Designing a minibinder against a bacterial universal stress protein

The target is a bacterial universal stress protein: MFKKILVPLDGSKFSEAVLPQVRSLAQMYQAEVFVLQVTEPLRPSLYPQGVALLEQLVREMRAEANAYTHKMATTLNDQDIRAHAEVVDAVNIANAILSYAEAKGVDLIALSTHGRSGVSRWLLGSTADKVIHGATVPVLLVRPNLSEGGQSGGVA

The starting binder: QNDFSKAALEIKVKDDKGKEITLLFIPAKPKSWPGNNKPDKDYVYDEEKGIVTYFLKNKKTGKKETIILPFKQ

Predicted complex (target, then binder):
């Protein structure tokens, strides 16, 4: 059934909450996993005086994303799951996810919801909501079911 | 109101570590499914096997699909 699973990650612990479910799915269905991070380019119009600085920042962001996605894919490969790391650069993150899914022939998109600061229900962030509404393949969402008022007070 | 959009499955399960998570499986176009993927019946929860079995019927093709979602290994 699911032979190619797309897993968009953004480097956060919340985005990674989907990985246990992805691992179980990939083992059950003998699926390939595509770990994707979408990086936003810094627009030149927002930084008119610093083209060289802009290029350096973009290189550093891409290098960090490449290292991160490679680490995630390697972790899956160590568990005998065929996994690939990919980084794409795009202004519209949801469209990049959807376009990548179509280009690779993905048959499942697996996301965790953004449960950042105070979101307690399926208030789908703009990215997840757009992916769900634009997808031509199934979407699996995973939400860590944490207590609303019980978030640990590990305040910075 | 806890009305799924008609073909989506939302269920609370416990993963391998005993942590409660919520799974939401959306076959495609969940809010405006004009009949492409409509569930033929509900789901079957199997705690021992650590799986949820979700049954779907595509209204346009009449094809039945069975989706197995693991929540434990």
């Amino acid at each position: 059934m699911f032979k190619k699973i797309l897993v968009p990650l953004d480097g956060s612990k919340f985005s990674e909450a989907v990985l246990p479910q992805v691992r179980s799915l990939a083992q059950m269905y003998q699926a390939e996993v595509f770990v994707l991070q979408v990086t936003e380019p810094l627009r030149p119009s927002l930084y008119p005086q610093g083209v060289a600085l802009l290029e350096q920042l973009v290189r550093e962001m891409r290098a960090e994303a490449n290292a991160y996605t490679h680490k995630m894919a390697t972790t899956l490969n160590d568990q005998d799951i065929r996994a690939h790391a990919e980084v794409v650069d795009a202004v519209n993150i949801a469209n990049a996810i959807l376009s990548y899914a179509e280009a690779k022939g993905v048959d499942l998109i697996a996301l965790s919801t953004h449960g950042r600061s105070g979101v307690s229900r399926w208030l789908l962030g703009s990215t997840a909501d757009k992916v769900i509404h634009g997808a031509t393949v199934p979407v699996l969402l995973v939400r860590p079911n944490l207590s609303e008022g019980g978030q640990s007070g590990g305040v910075a | 109101q806890n009305d799924f959009s008609k073909a989506a499955l939302e269920i609370k399960v416990k993963d391998d570590k005993g942590k409660e998570i919520t799974l939401l499986f959306i076959p495609a176009k969940p809010k405006s499914w004009p009949g492409n993927n409509k569930p033929d019946k509900d789901y079957v929860y199997d705690e021992e096997k650590g799986i949820v079995t979700y049954f779907l019927k595509n209204k346009k093709t009449g094809k039945k699909e069975t989706i197995i979602l693991p929540f434990k290994q």

All structures and outcomes described here are computed predictions, and none has been measured.

The first mutant carries T22S, I26F and K72A. Binder T22 and I26 lie in strand 2, resting against target W122 and I132 respectively, while loop residue K72 grazes target S24. The combination is predicted to be highly damaging relative to the starting design, which remains the running best. Both strand positions keep their backbone hydrogen bonds and F26 also reaches target L141, but binder I21 and F25 lose contact with target Q21 and F2. The larger ring may disturb its neighbors, though no substitution is isolated.

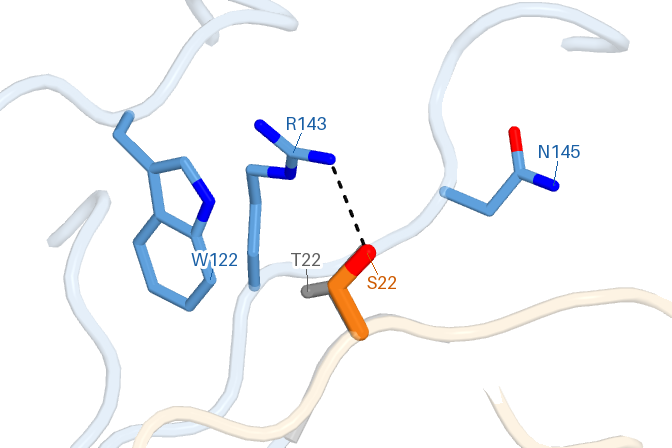
T22S, with the old side chain in gray, the new one in orange, and target W122, R143 and N145 in blue. Here and below, any dashes link polar atoms that lie close in one sampled model; the text follows the consensus of the predictions, so the two can differ.

V13T changes a strand 1 residue that has no lasting contact with the target. The calculation favors it, and it becomes the running best. T13 also stays off the interface. Elsewhere, binder L23, P70 and Q73 gain contacts with target V142, Q21 and P20, while binder E10 and I21 lose some packing, so the benefit is probably indirect.

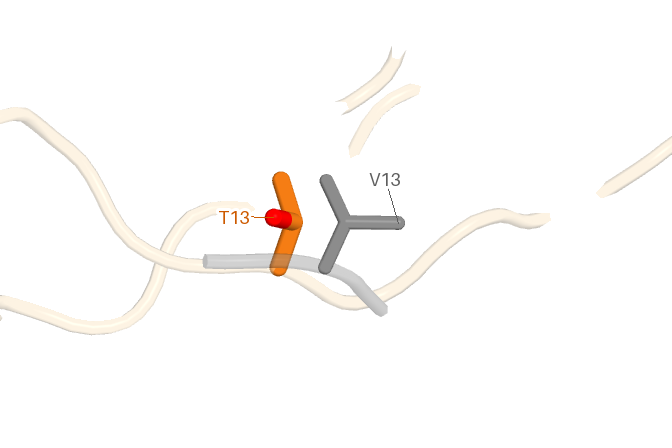
V13T, with no target residue close enough to draw.

I21S and L23V both alter strand 2, where I21 skims target R143 to N145 and L23 lies against target Q21 and V142. The pair is predicted to be tolerated, with no clear gain, and is not kept. S21 remains peripheral, and V23 exchanges target V142 for L140. A smaller hydrophobic side chain seems adequate at position 23.

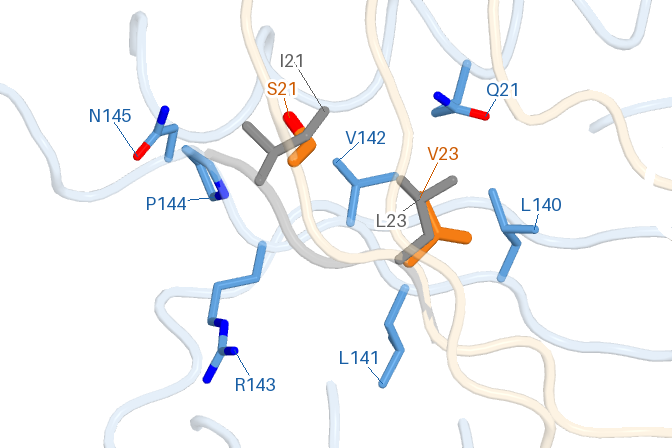
L23V and I21S beside target Q21 and L140 to N145.

The next mutant combines N37P, in a loop off the interface, with I67V in strand 5, where the isoleucine touches target M1 and F2. It is predicted to stabilize the complex, and both substitutions are carried forward. V67 keeps the same partners and P37 acquires none, so the contacts do not explain the gain.

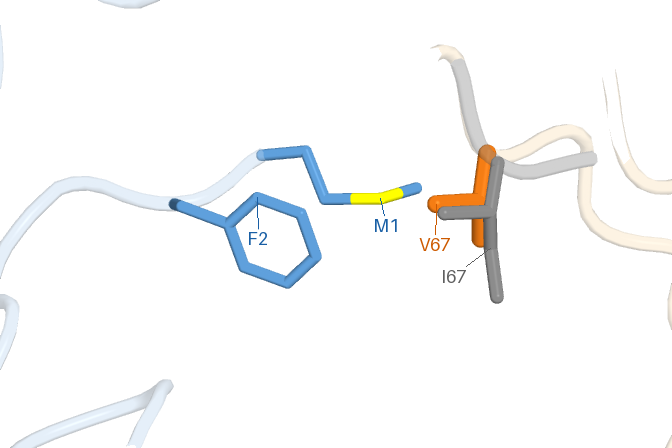
I67V beside target M1 and F2.

I26F now comes with K29R. In the running best, binder I26 contacts target I132 and L141, and loop residue K29 has no regular partner. This mutant is strongly disfavored by the calculation. F26 retains the isoleucine's contacts and R29 brushes target T136, but despite some gains elsewhere, binder E10, T22 and L24 all lose target W122. Both mutants containing I26F fare badly, which suggests that the ring fits poorly here.

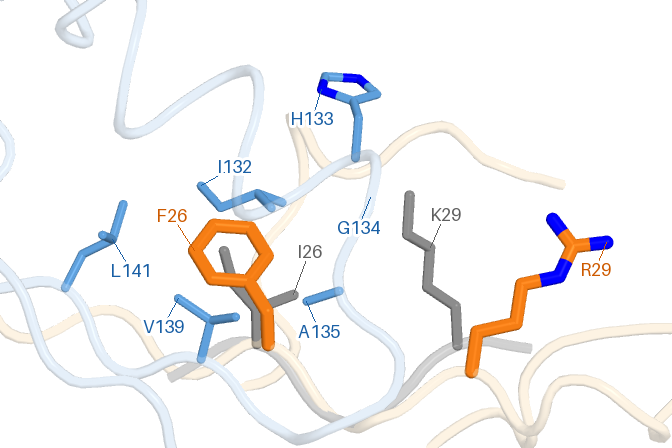
I26F and K29R near target I132, H133, V139 and L141.

A8E, F25M and Q73L are tried together. Binder F25, in strand 2, sits against target F2 and P138; of the loop residues, Q73 touches target P20 and A8 has no firm contact. The set is predicted to be very harmful, and the binder can no longer be placed reliably. Losing a flat ring against phenylalanine and proline is a plausible cause, although the other substitutions may contribute.

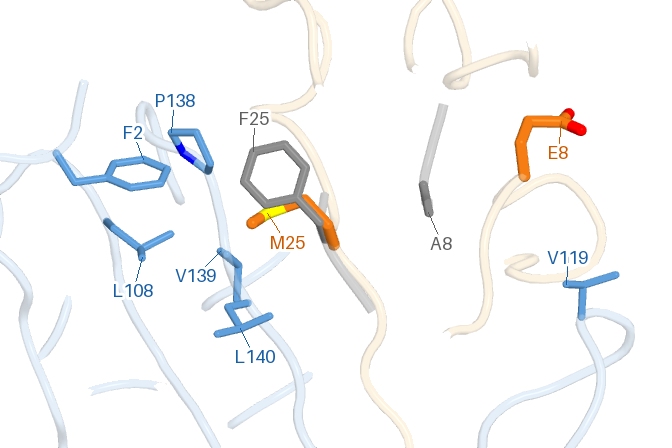
F25M and A8E with nearby target residues, including F2, P138 and L140.

K29D reverses the charge of a binder loop residue that does not engage the target. It is predicted to be harmless but no improvement, so the running best stands. D29 finds no partner either, and charge here appears to matter little.

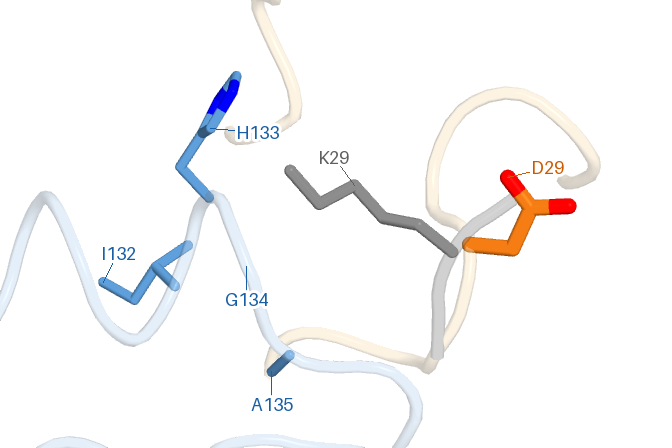
K29D near target I132 to A135.

Another mutant carries N2F, P34E and Y45R. Binder loop residue N2 lightly touches target H133, whereas P34, in a loop, and Y45, in strand 3, lie off the interface. The mutant is predicted to be advantageous and becomes the running best. The binder's new F2 settles against target I132, and the backbone of binder K72 gains a hydrogen bond to target S24. E34 and R45 form no lasting contacts. Covering a hydrophobic isoleucine with a ring may explain the gain, but the credit belongs to the group.

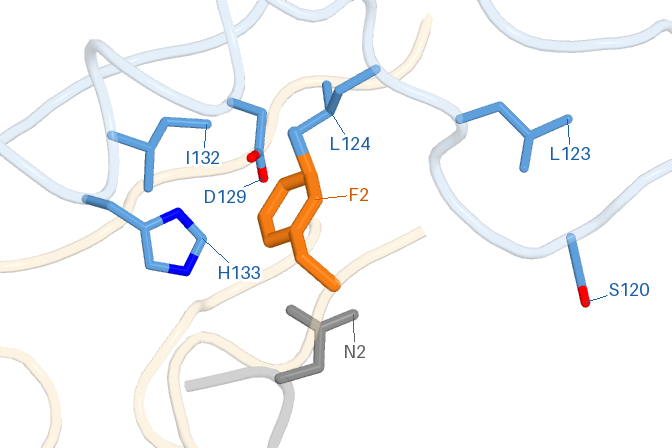
N2F among target L123, L124, D129, I132 and H133.

V67G removes the strand 5 side chain that meets target M1 and F2. It is predicted to destabilize the complex greatly. G67 loses both partners, and the hydrogen bond from binder E10 to target W122 disappears. Isoleucine and valine both reach this hydrophobic patch and suit a strand; glycine probably leaves the patch uncovered and loosens the backbone.

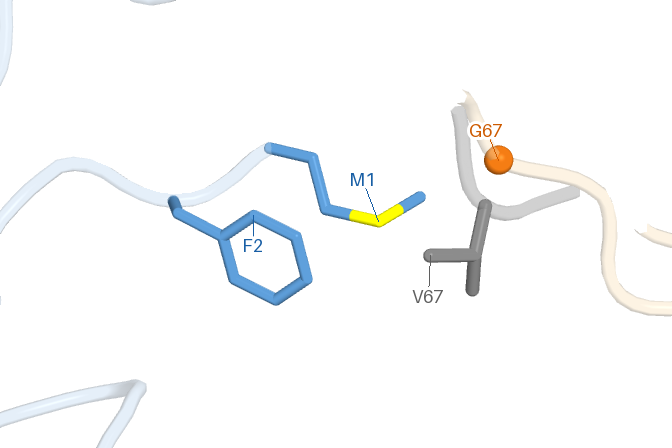
V67G beside target M1 and F2.

L23Y, L24V and I26K all fall in strand 2. Binder L23 contacts target Q21 and V142, L24 contacts target W122 and L141, and I26 contacts target I132. The mutant is far inferior by the score, with no dependable binding arrangement. A charge on a hydrophobic surface could be responsible, as could the size changes at positions 23 and 24.

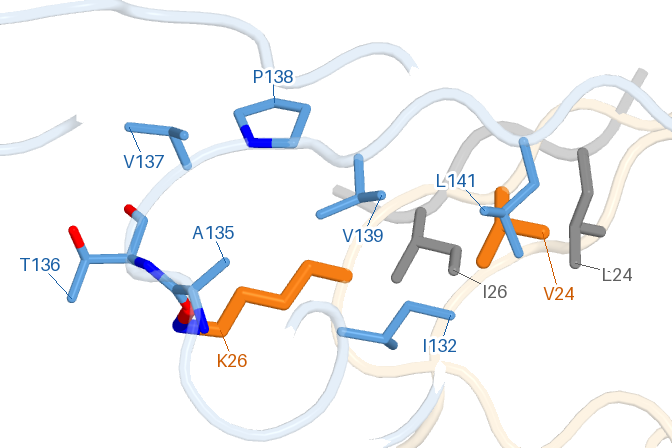
I26K and L24V with target residues including I132, V139 and L141.

K17F puts an aromatic ring at a binder loop position with no persistent target contact. The change is predicted to be neutral and is not retained. F17 is equally unengaged, so the added hydrophobic surface presumably has nothing to cover.

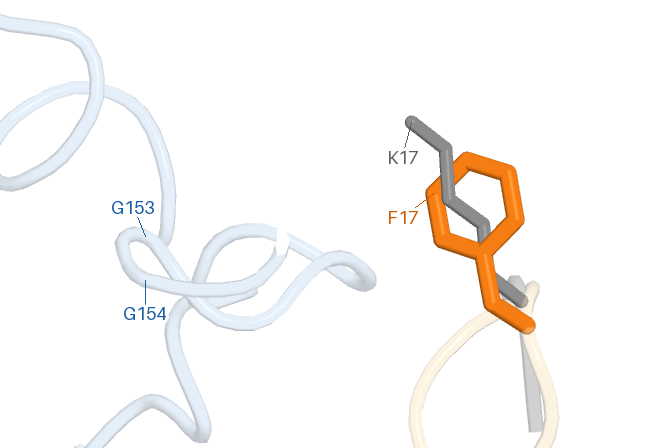
K17F near target G153 and G154.

Next come F2L and P70A. Binder F2 leans on target I132, while P70, in strand 5, nestles against target helix residues S24, L25 and M28 and hydrogen bonds through its backbone to target Q21. The calculation strongly disfavors the pair and yields no trustworthy placement. Both side chains shrink, so lost packing at either site could be the cause.

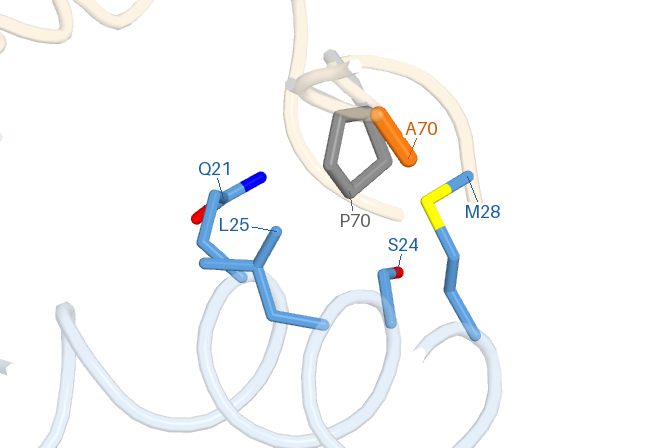
P70A facing target Q21, S24, L25 and M28.

P70I changes only that helix-facing proline. It is predicted to be severely damaging. I70 still touches target S24 and M28 but loses target L25 and the hydrogen bond to target Q21, and the bond from binder K72 to target S24 goes too. Hydrophobicity alone appears insufficient: proline's compact ring and restricted backbone probably set the fit.

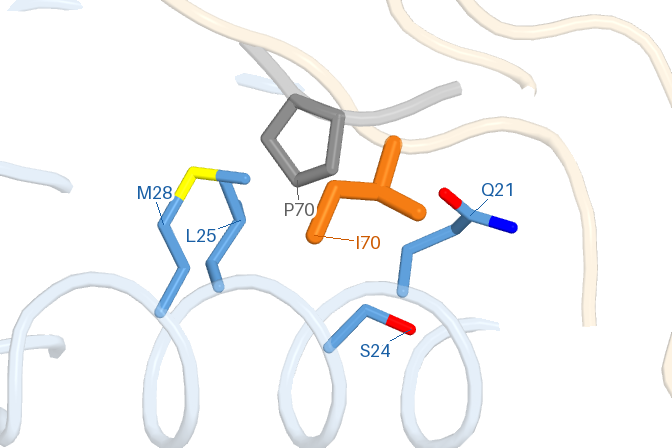
P70I facing target Q21, S24, L25 and M28.

K19I and T22I add isoleucines to strand 2. Binder K19 has no regular partner, while T22 contacts target W122 and R143 and pairs with the latter's backbone. The mutant is predicted to be very harmful. The binder shifts, leaving both isoleucines with only glancing contacts, and binder E20 takes over the backbone bond to target R143. The strand's pairing seems to slip, though either substitution could be driving it.

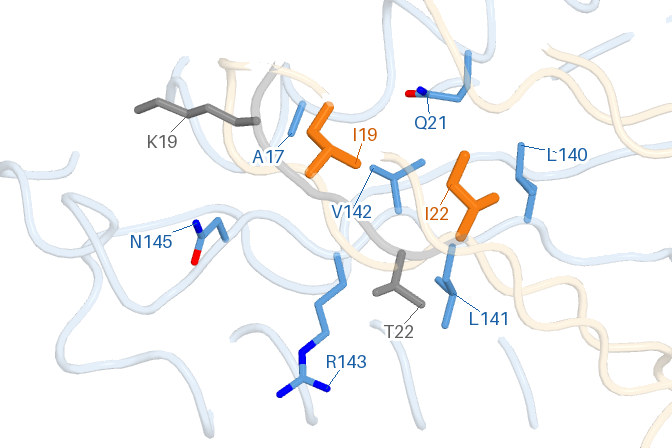
T22I and K19I near target Q21, L140 to R143, and N145.

F25L, P70L and Q73M are then combined. Binder F25 touches target F2 and P138, P70 lies on the helix around target L25, and Q73 now only skims target P20, Q21 and S24. By the score this mutant is far inferior, and its position on the target is uncertain. The result agrees with earlier mutants at positions 25 and 70, without separating their effects.

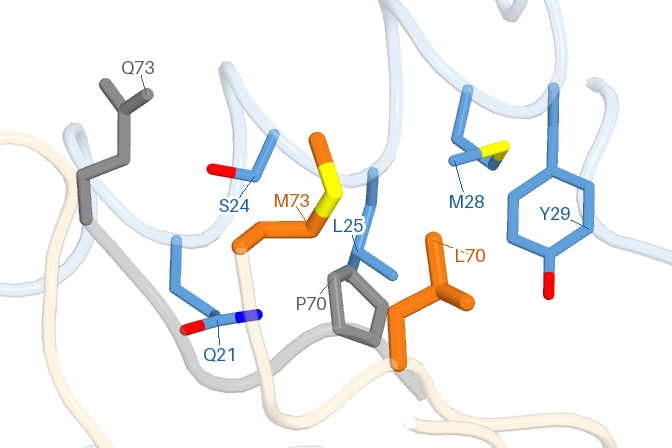
P70L and Q73M near target Q21, S24, L25, M28 and Y29.

K17Q and L23H change a free binder loop residue and the strand 2 leucine that meets target Q21 and V142. Together they are predicted to destabilize the complex sharply. H23 keeps target V142 and hydrogen bonds to the backbone of target R143, but loses target Q21; binder E10 and T22 also lose target W122. Since position 17 tolerates phenylalanine, the polar histidine is the likelier cause, and its new bond apparently cannot offset the losses.

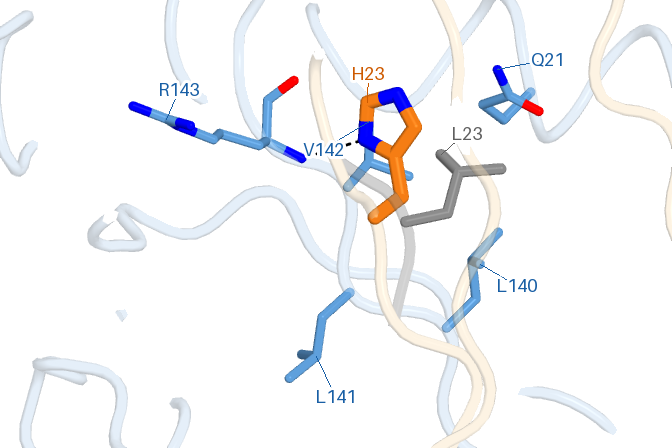
L23H beside target Q21 and L140 to R143.

F4Y, E10A and E20Q span a loop and strands 1 and 2. Binder F4 lacks a lasting contact, E10 hydrogen bonds to target W122, and E20 grazes target P144 and N145. The calculation disfavors the mutant, and it is not kept. Y4 stays unengaged, but the binder shifts: A10 pairs with the backbone of target A156, Q20 bonds to target N145 and E148, and binder W33 reaches target I132 and H133. Losing the glutamate's bond to tryptophan may outweigh these additions.

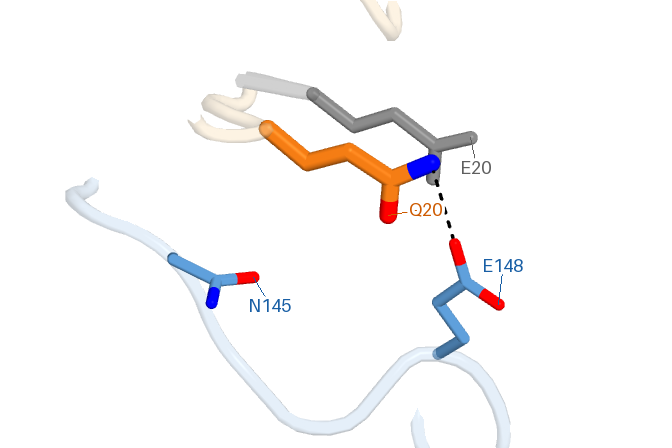
E20Q beside target N145 and E148.

The best design overall carries N2F, V13T, P34E, N37P, Y45R and I67V. It is far superior to the start by the score, and its interface is predicted with confidence. Its sequence is: QFDFSKAALEIKTKDDKGKEITLLFIPAKPKSWEGNPKPDKDYVRDEEKGIVTYFLKNKKTGKKETVILPFKQ

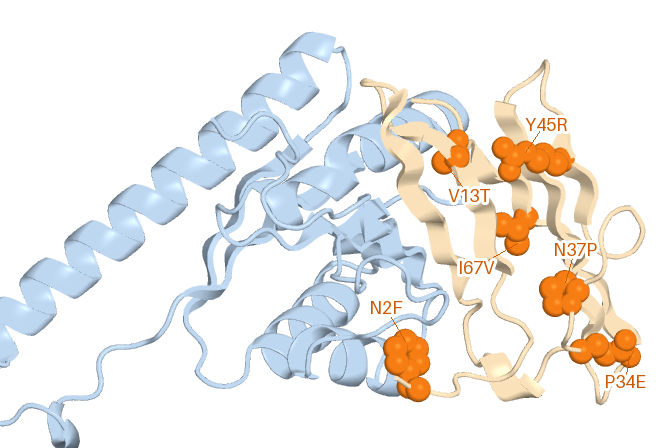
The final complex, with the target in pale blue, the binder in pale orange, and side chains that differ from the start as orange spheres.

The predictions favor a binder whose strand 2 pairs with the target's strand, through backbone hydrogen bonds from binder T22, L24 and I26 to target R143, L141 and V139. Along it they favor threonine at 22 and leucine at 24 against target W122, leucine or valine at 23, phenylalanine at 25 against target F2 and P138, and isoleucine at 26 against target I132. Most of these preferences are inferred from combined substitutions. Binder E10 bonding to target W122 and binder F2 covering target I132 appear to add support.

The clearest evidence concerns strand 5, where the predictions favor valine or isoleucine at 67 against target M1 and F2, and proline at 70 against the target helix. Binder loop positions 17 and 29 allow some freedom. The changes to avoid are glycine at 67 and replacement of proline at 70, and probably also a ring or charge at 26, a polar ring at 23, loss of the ring at 25, and isoleucine at 22.